Interviewer: The target is a DUF3892 domain-containing protein from Chloroflexota: MAKKFDGVIEAVRYKNGQITIVRAFERRGATFSDRVLLDRKEFLERLKKGQRYVIGKRTELLASTFEVQEKSVQVLEQNGGEIISTRPDADHDELEQAPVF

The starting design is an 88-residue minibinder: GDFTVEAEEEEDYVDIVIRYEDNGENKEVHVNIPKDLPKPVLKVRASKGTFEIVREEVADRYRRRLESQGYRPLEVPGSPFVVFVREN

The predicted pose of the binder on its target:
Amino acid sequence: MAKKFDGVIEAVRYKNGQITIVRAFERRGATFSDRVLLDRKEFLERLKKGQRYVIGKRTELLASTFEVQEKSVQVLEQNGGEIISTRPDADHDELEQAPVF
Amino acid sequence: GDFTVEAEEEEDYVDIVIRYEDNGENKEVHVNIPKDLPKPVLKVRASKGTFEIVREEVADRYRRRLESQGYRPLEVPGSPFVVFVREN
């Protein structure tokens, strides 16, 4: 049974080593949204609600078609701070294989 | 290459998932097909190949042409669609 995702991150922006914006497509029932920009706070809110985001791209417009990496984005909490990463052992923000914009 | 395909039927759509390894990375292509979509065939370009997803009821009509173009079928258990692949 395939793991469903709630969002696809197609690109990421960093400032001072931290994610500040992601560009994503988000699930809207049977379809997905057009591109949206989520700042760090909005993205963390979604992740903390348990929404699953993966790194990938929209390959075709019809049928909400995406090619994605198997890994999902995680939030790691250390020393009162939050790290957003696709690596389970991360000590800094990093979305592997996501193009920077 | 090795492709696995599964389909999960939902109330209003079918979710087709195609899995493969590309350049050492595991990848998935997810196709969320609304049940009321009027097109009988969807073409999906991906990193390791092109897929043609065809409604089962018309798949025989398209099979000869697709195979002549280099496509081969993939097994999709319990699905209203047949998936064909042409590898890069």

Where do they meet?

Designer: The binder's third strand pairs with the target's backbone along Ala63 to Glu70. Its first two strands lie against the target's N-terminus, around Ala2 and Lys4, and its fourth reaches the target's Glu60, Leu62 and Thr65. All these structures and binding outcomes are computer predictions, not measurements.

Interviewer: Take the start as the baseline, with every swap made in the binder. Is predicted binding better after aspartate 15 to glutamate and valine 31 to proline?

Designer: Not better; about the same, so the baseline stays. Glu15 keeps the salt bridge to the target's Lys4. Pro31, in the pairing strand, rests on the target's Thr65, which valine only grazed.

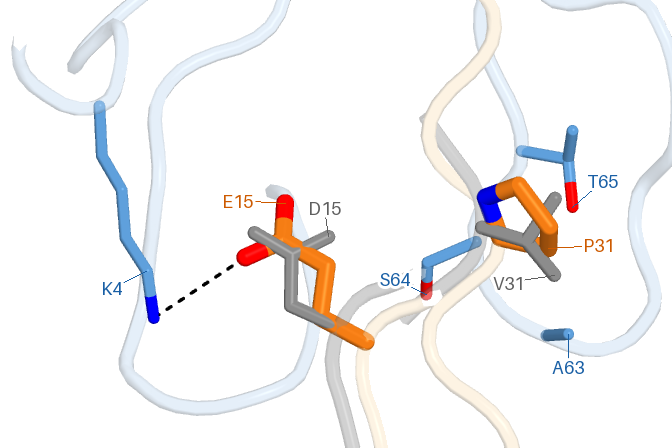
Valine 31 to proline and aspartate 15 to glutamate by the target's Lys4 and Thr65, with old side chains gray, new ones orange and target residues blue. Only one of the repeated predictions is pictured each time, with dashes for its possible hydrogen bonds; some don't hold up in repeat predictions, and the text doesn't count them.

Interviewer: Does the design with proline 34 to alanine and alanine 46 to aspartate enhance predicted binding?

Designer: No, it reduces it. Ala34 gives up proline's contact with the target's Ala63, and Asp46 puts a negative charge beside the target's Glu67. The binder's Tyr20 and Asn26 also lose hydrogen bonds. Repulsion is plausible, but either swap could be responsible.

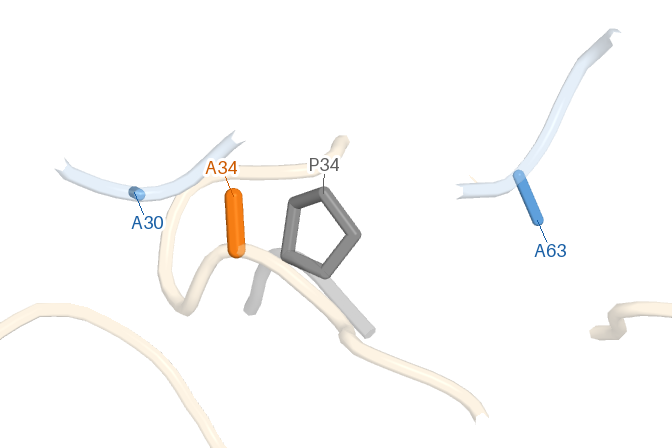
Proline 34 to alanine, with the target's Ala30 and Ala63.

Interviewer: What would you anticipate from lysine 27 to arginine?

Designer: A decline in predicted binding. Lysine lies against the target's Glu67, while arginine only brushes that area, and the binder's neighbouring Asn26 loses its backbone bond to the target's Glu70. Despite the same charge, the broader tip may disturb the strand pairing.

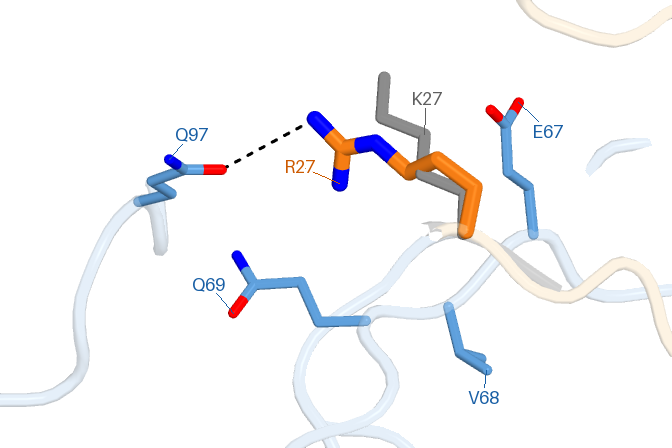
Lysine 27 to arginine, with the target's Glu67, Val68, Gln69 and Gln97.

Interviewer: Is binding better after alanine 46 to glycine and glycine 78 to aspartate?

Designer: No, it's predicted to be worse. Position 46 hardly reaches the target's Glu67 either way, and loop position 78 stays clear of the target. The contacts explain little, though glycine might loosen the fourth strand.

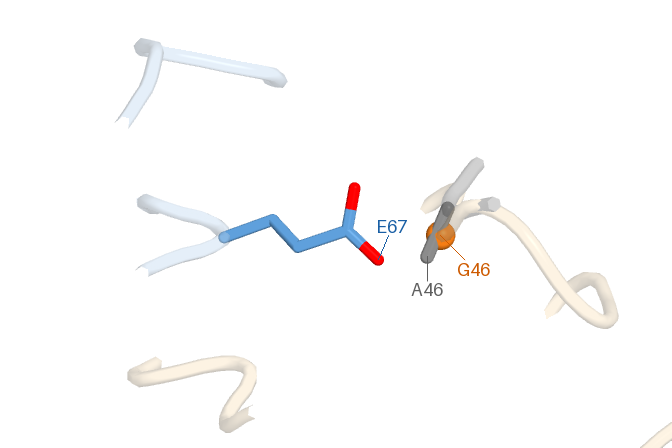
Alanine 46 to glycine, with the target's Glu67.

Interviewer: Does valine 31 to isoleucine enhance binding?

Designer: No, modelled binding weakens. Isoleucine gains contact with the target's Thr65, but the binder's fourth strand loses its hold on the target's Glu60 and Leu62. Proline reached Thr65 without that cost, so isoleucine's extra bulk may push the neighbouring strand away.

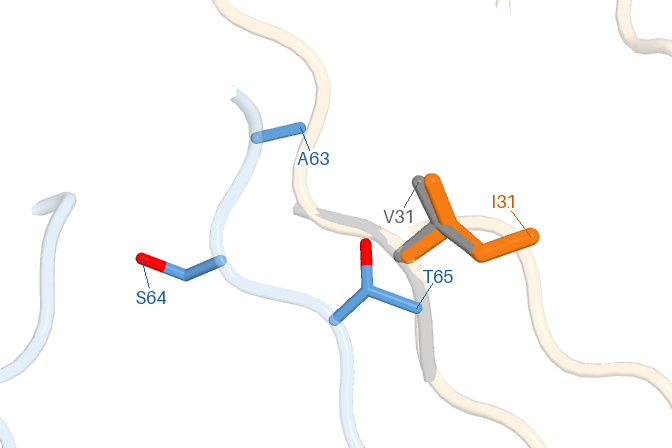
Valine 31 to isoleucine, with the target's Ala63, Ser64 and Thr65.

Interviewer: What if you tried alanine 46 to glycine with aspartate 60 to glutamate?

Designer: I'd expect a decline. The binder's position 60 is in a helix and has no lasting target contact, while Gly46 still only skims the target's Glu67. Both Gly46 designs fare worse, which casts suspicion on glycine without isolating it.

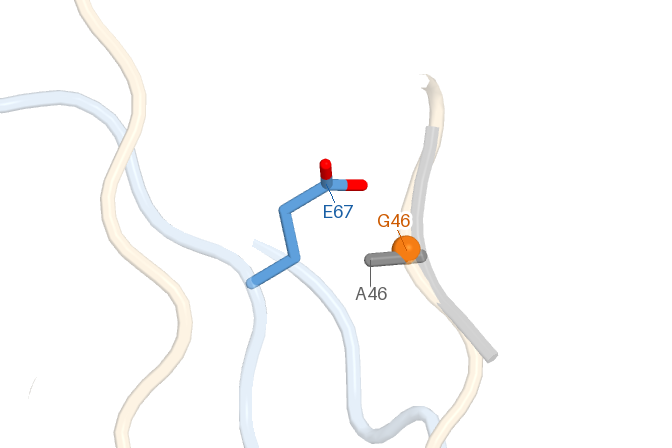
Alanine 46 to glycine, beside the target's Glu67.

Interviewer: Is predicted binding better after asparagine 32 to phenylalanine and valine 41 to alanine?

Designer: Better, yes, and this becomes the baseline. The new ring nestles against the target's Phe5, Phe32 and Ser64, and the backbone bond from this position shifts from the target's Ala63 to Ser64. Position 41 has no lasting target contact. Aromatic packing is an appealing explanation, but the swaps come together.

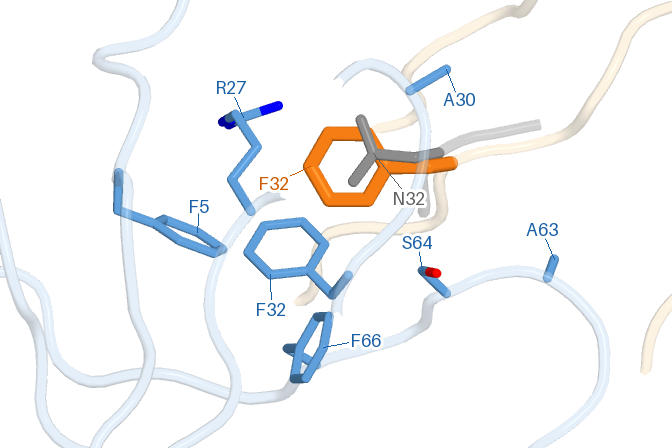
Asparagine 32 to phenylalanine, with the target's Phe5, Phe32, Ala63 and Ser64.

Interviewer: Does the design with tyrosine 13 to histidine and glutamate 28 to arginine enhance binding?

Designer: No, the prediction is essentially unaltered, so neither is kept. Arg28 turns a like-charge encounter with the target's Glu70 into a salt bridge, and His13 hydrogen-bonds to the target's Lys4. Losses at the binder's Asn26 and Leu42 may offset those gains.

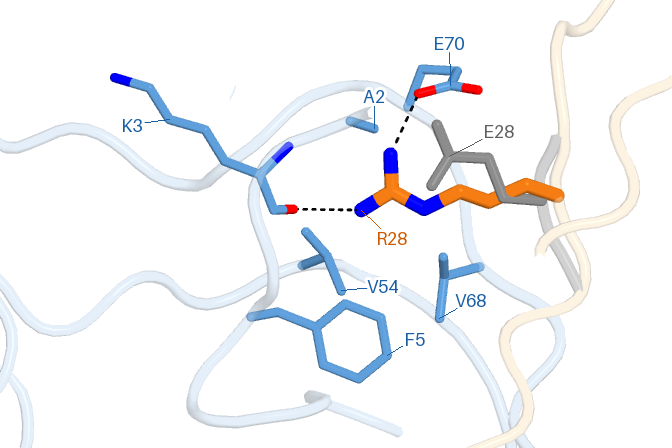
Glutamate 28 to arginine, with the target's Ala2, Lys3, Val68 and Glu70.

Interviewer: What would you anticipate from arginine 19 to tyrosine with glutamate 28 to serine?

Designer: A predicted improvement, and both join the baseline. Tyr19, on the second strand, lies against the target's Ala2 and Glu70, where arginine made little contact. Ser28 keeps the backbone bond to the target's Val68 and offers Glu70 a hydroxyl in place of a competing negative charge. Either or both could be helping.

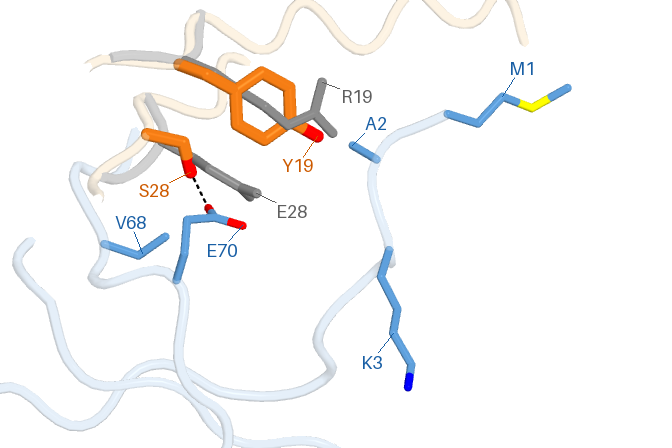
Glutamate 28 to serine and arginine 19 to tyrosine, with the target's Ala2, Val68 and Glu70.

Interviewer: Is binding better after returning phenylalanine 32 to asparagine?

Designer: Not better; it's predicted to be about the same, and phenylalanine stays. The aromatic contacts vanish, but the backbone bonds to the target's Ala63 again, and the binder's Pro34 settles back on that residue. The ring therefore seems dispensable here, which cautions against crediting it with the earlier gain.

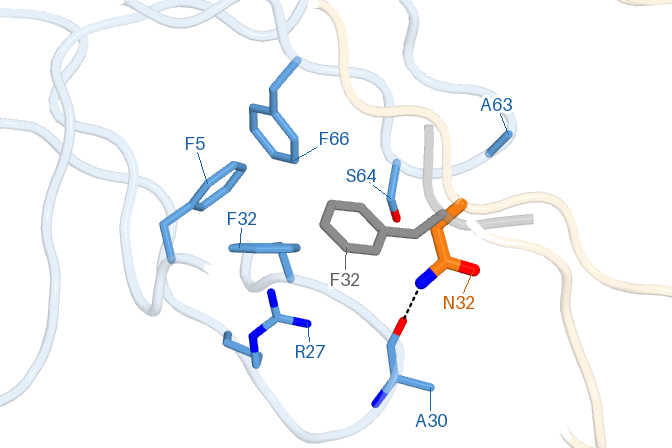
Phenylalanine 32 to asparagine, with the target's Phe5, Phe32, Ala63 and Ser64.

Interviewer: Does aspartate 15 to leucine enhance binding?

Designer: Yes, it enhances predicted binding and makes the new baseline. By this stage Asp15 no longer holds its salt bridge to the target's Lys4, whereas leucine leans on that residue. Lysine has a long hydrocarbon stem, which leucine probably covers while the binder's Glu8 and Glu10 satisfy the charged tip.

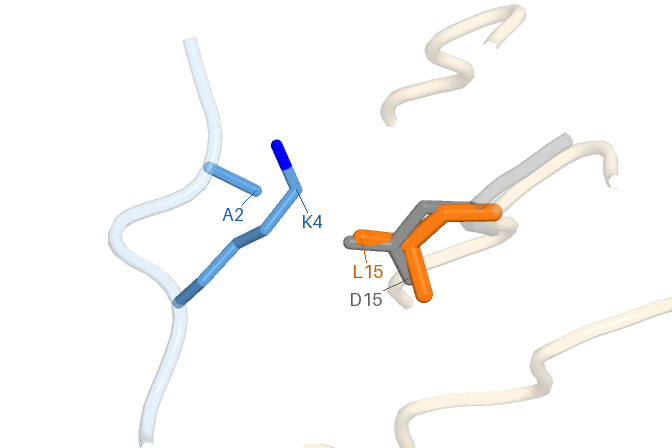
Aspartate 15 to leucine, with the target's Ala2 and Lys4.

Interviewer: What if you tried valine 17 to isoleucine and arginine 45 to glutamine?

Designer: The models point to a decline. Ile17 loses valine's contact with the target's Ala2. Gln45, being neutral, cannot keep arginine's salt bridge to the target's Glu60, and the backbone bond there goes too. Separate patches suffer, so I can't apportion the loss.

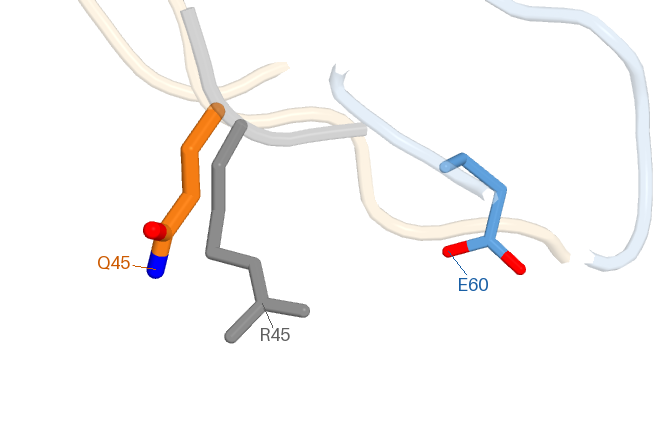
Arginine 45 to glutamine, with the target's Glu60.

Interviewer: Is binding better after glutamate 8 to lysine and glutamate 10 to aspartate?

Designer: No, it's computed to be worse. Both glutamates formed salt bridges with the target's Lys4. Now Lys8 confronts it with a like charge, the shorter Asp10 makes no lasting contact, and the binder's Leu15 slips off it too. That suggests Lys4 prefers acids with enough reach.

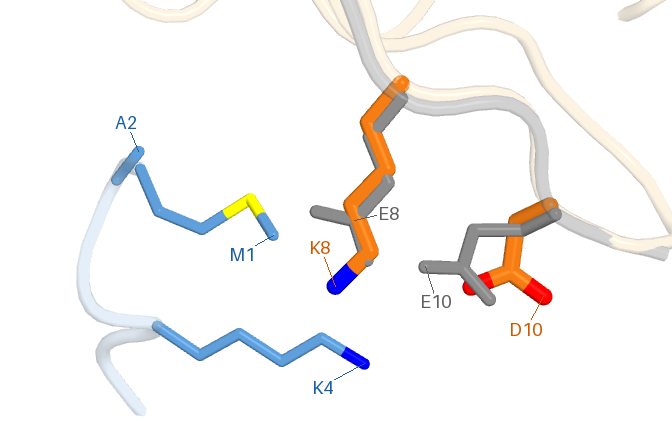
Glutamate 8 to lysine and glutamate 10 to aspartate, with the target's Met1, Ala2 and Lys4.

Interviewer: Does proline 34 to aspartate enhance binding?

Designer: No, it reduces predicted binding. Aspartate leaves the target's Ala63 uncovered, and the binder's Lys39 comes away from the target's Leu62. Other designs lose the Ala63 contact harmlessly, so proline's rigidity at the end of the strand may matter more than its packing.

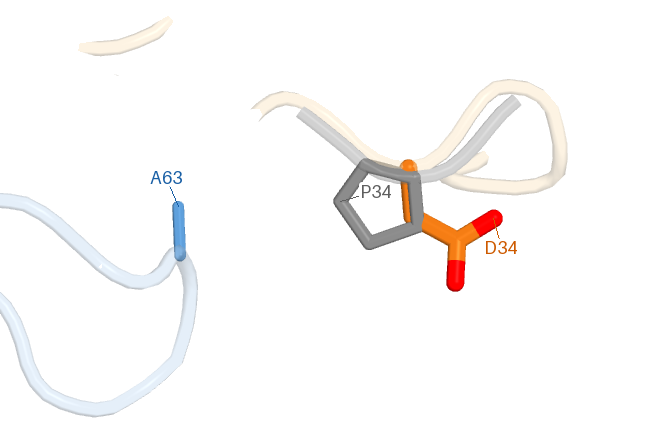
Proline 34 to aspartate, with the target's Ala63.

Interviewer: What would you anticipate from tyrosine 20 to histidine with histidine 30 to leucine?

Designer: A steep predicted decline. His20 still hydrogen-bonds to the target's Glu67, and Leu30 still meets the target's Phe5 and pairs with Phe66, so the local contacts don't explain it. The losses are elsewhere: the binder's Glu6 and Val17 release the target's Ala2, and Tyr19 leaves the target's Glu70.

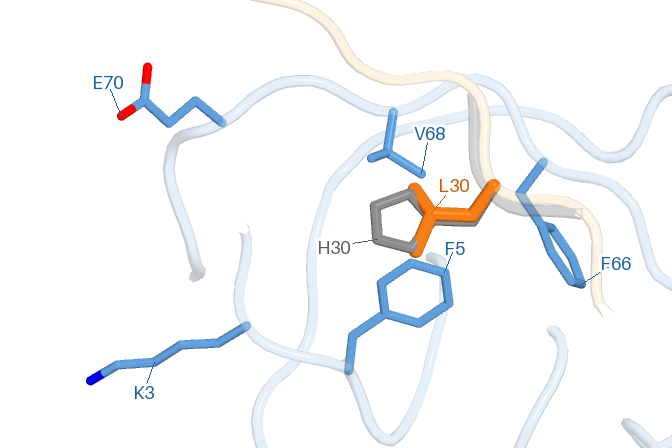
Histidine 30 to leucine, with the target's Phe5, Phe66 and Val68.

Interviewer: Is binding better after valine 17 to glutamine and valine 44 to asparagine?

Designer: No, it's predicted to be far worse. Gln17 scarcely reaches the target's Ala2. Asn44 gains a hydrogen bond to the target's Thr65 but stops packing against Glu60, which also loses its bond to the binder's Arg45 backbone. Valine suits strands and snug nonpolar contacts, and these polar replacements probably offer neither advantage.

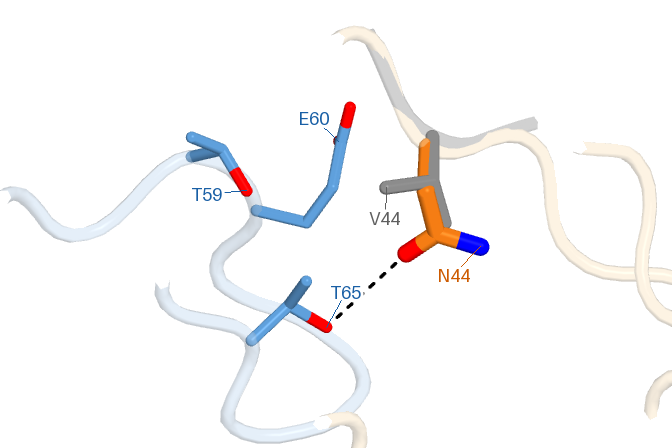
Valine 44 to asparagine, with the target's Thr59, Glu60 and Thr65.

Interviewer: Does serine 28 to isoleucine enhance binding?

Designer: No, predicted binding falls sharply. Isoleucine keeps the backbone pairing and packs against the target's Val68 and Glu70, but cannot hydrogen-bond to that glutamate's side chain. Binder contacts with the target's Ala2 and Lys4 are also lost. The longer glutamate and arginine were accommodated here, so branching and lack of polarity seem likelier causes than size.

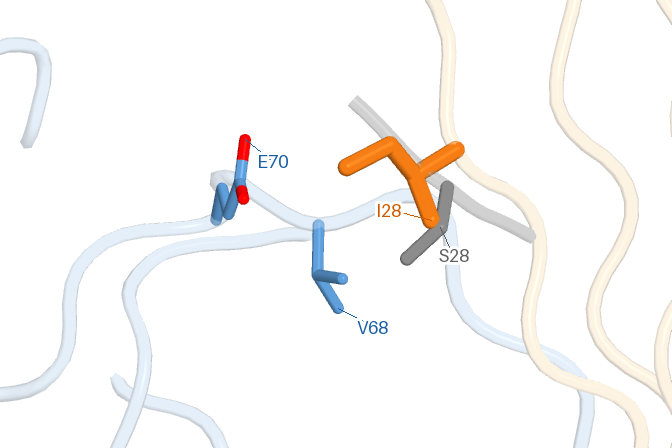
Serine 28 to isoleucine, with the target's Val68 and Glu70.

Interviewer: What if you tried lysine 48 to arginine?

Designer: I'd expect essentially no change in binding, and lysine stays. This loop residue only grazes the target's Glu67, and arginine makes no lasting contact, so little seems to be at stake.

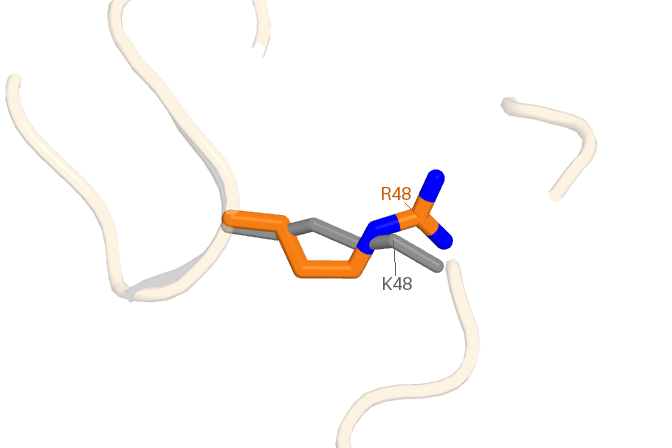
Lysine 48 to arginine, with no target residue close enough to draw.

Interviewer: Is binding better after glutamate 10 to tryptophan and serine 47 to glycine?

Designer: No, it's far worse in the predictions. Trp10 lies against the target's Lys4 in place of a salt bridge, and the binder's Glu8 and Leu15 both lose hold of that lysine. Gly47 gives up serine's backbone and side-chain bonds to the target's Glu67. Either loss could account for the drop.

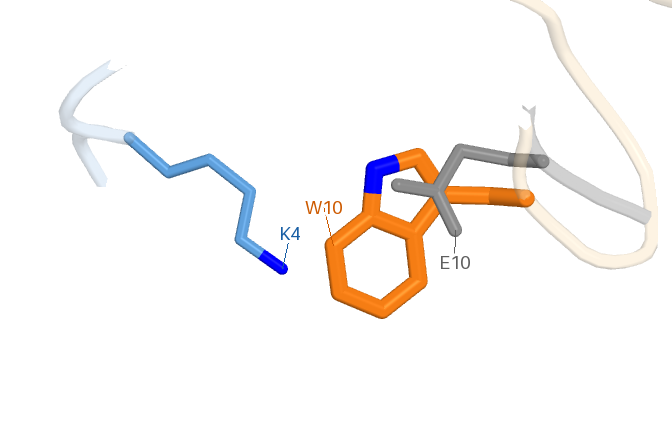
Glutamate 10 to tryptophan, with the target's Lys4.

Interviewer: Which design comes out best overall?

Designer: The baseline carrying Leu15, Tyr19, Ser28, Phe32 and Ala41. Its modelled interface is confident, and it is predicted to bind far better than the start.

Its sequence is: GDFTVEAEEEEDYVLIVIYYEDNGENKSVHVFIPKDLPKPALKVRASKGTFEIVREEVADRYRRRLESQGYRPLEVPGSPFVVFVREN

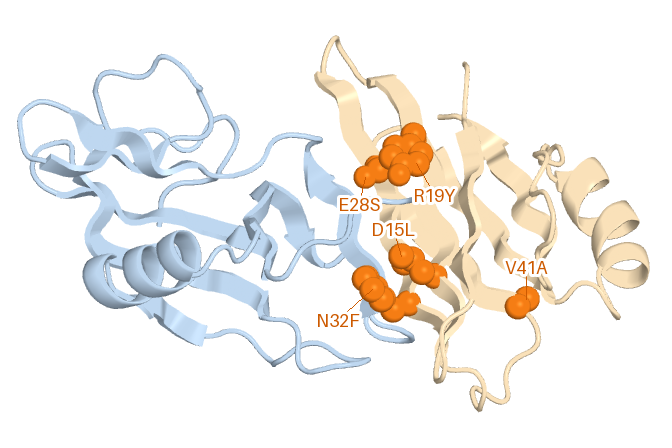
The whole final complex, with the target pale blue, the binder pale orange and the side chains that differ from the start as orange spheres.

Interviewer: So what does this target want from a binder?

Designer: The predictions favor a strand whose positions 26, 28, 30 and 32 pair with the target's backbone from Glu70 back to Ser64. Along it, they favor serine at 28 facing Glu70, lysine at 27 and proline at 34, while 32 accepts phenylalanine or asparagine.

The target's Lys4 appears to want glutamates at binder positions 8 and 10, with leucine at 15 alongside. Compact valines suit 17 and 44, against the target's Ala2 and Thr65. The target's acids find partners too: the binder's Arg45 for Glu60, Tyr20 and Ser47 for Glu67, and Tyr19 against Glu70. Much of that rests on paired swaps, so individual roles are less certain.

The predictions disfavor isoleucine at 28 or 31, arginine at 27 and aspartate at 34. More tentatively, they argue against glycine at 46 or 47, leucine at 30 combined with histidine at 20, polar replacements for the valines at 17 and 44, and like charges beside the target's Lys4 or Glu67.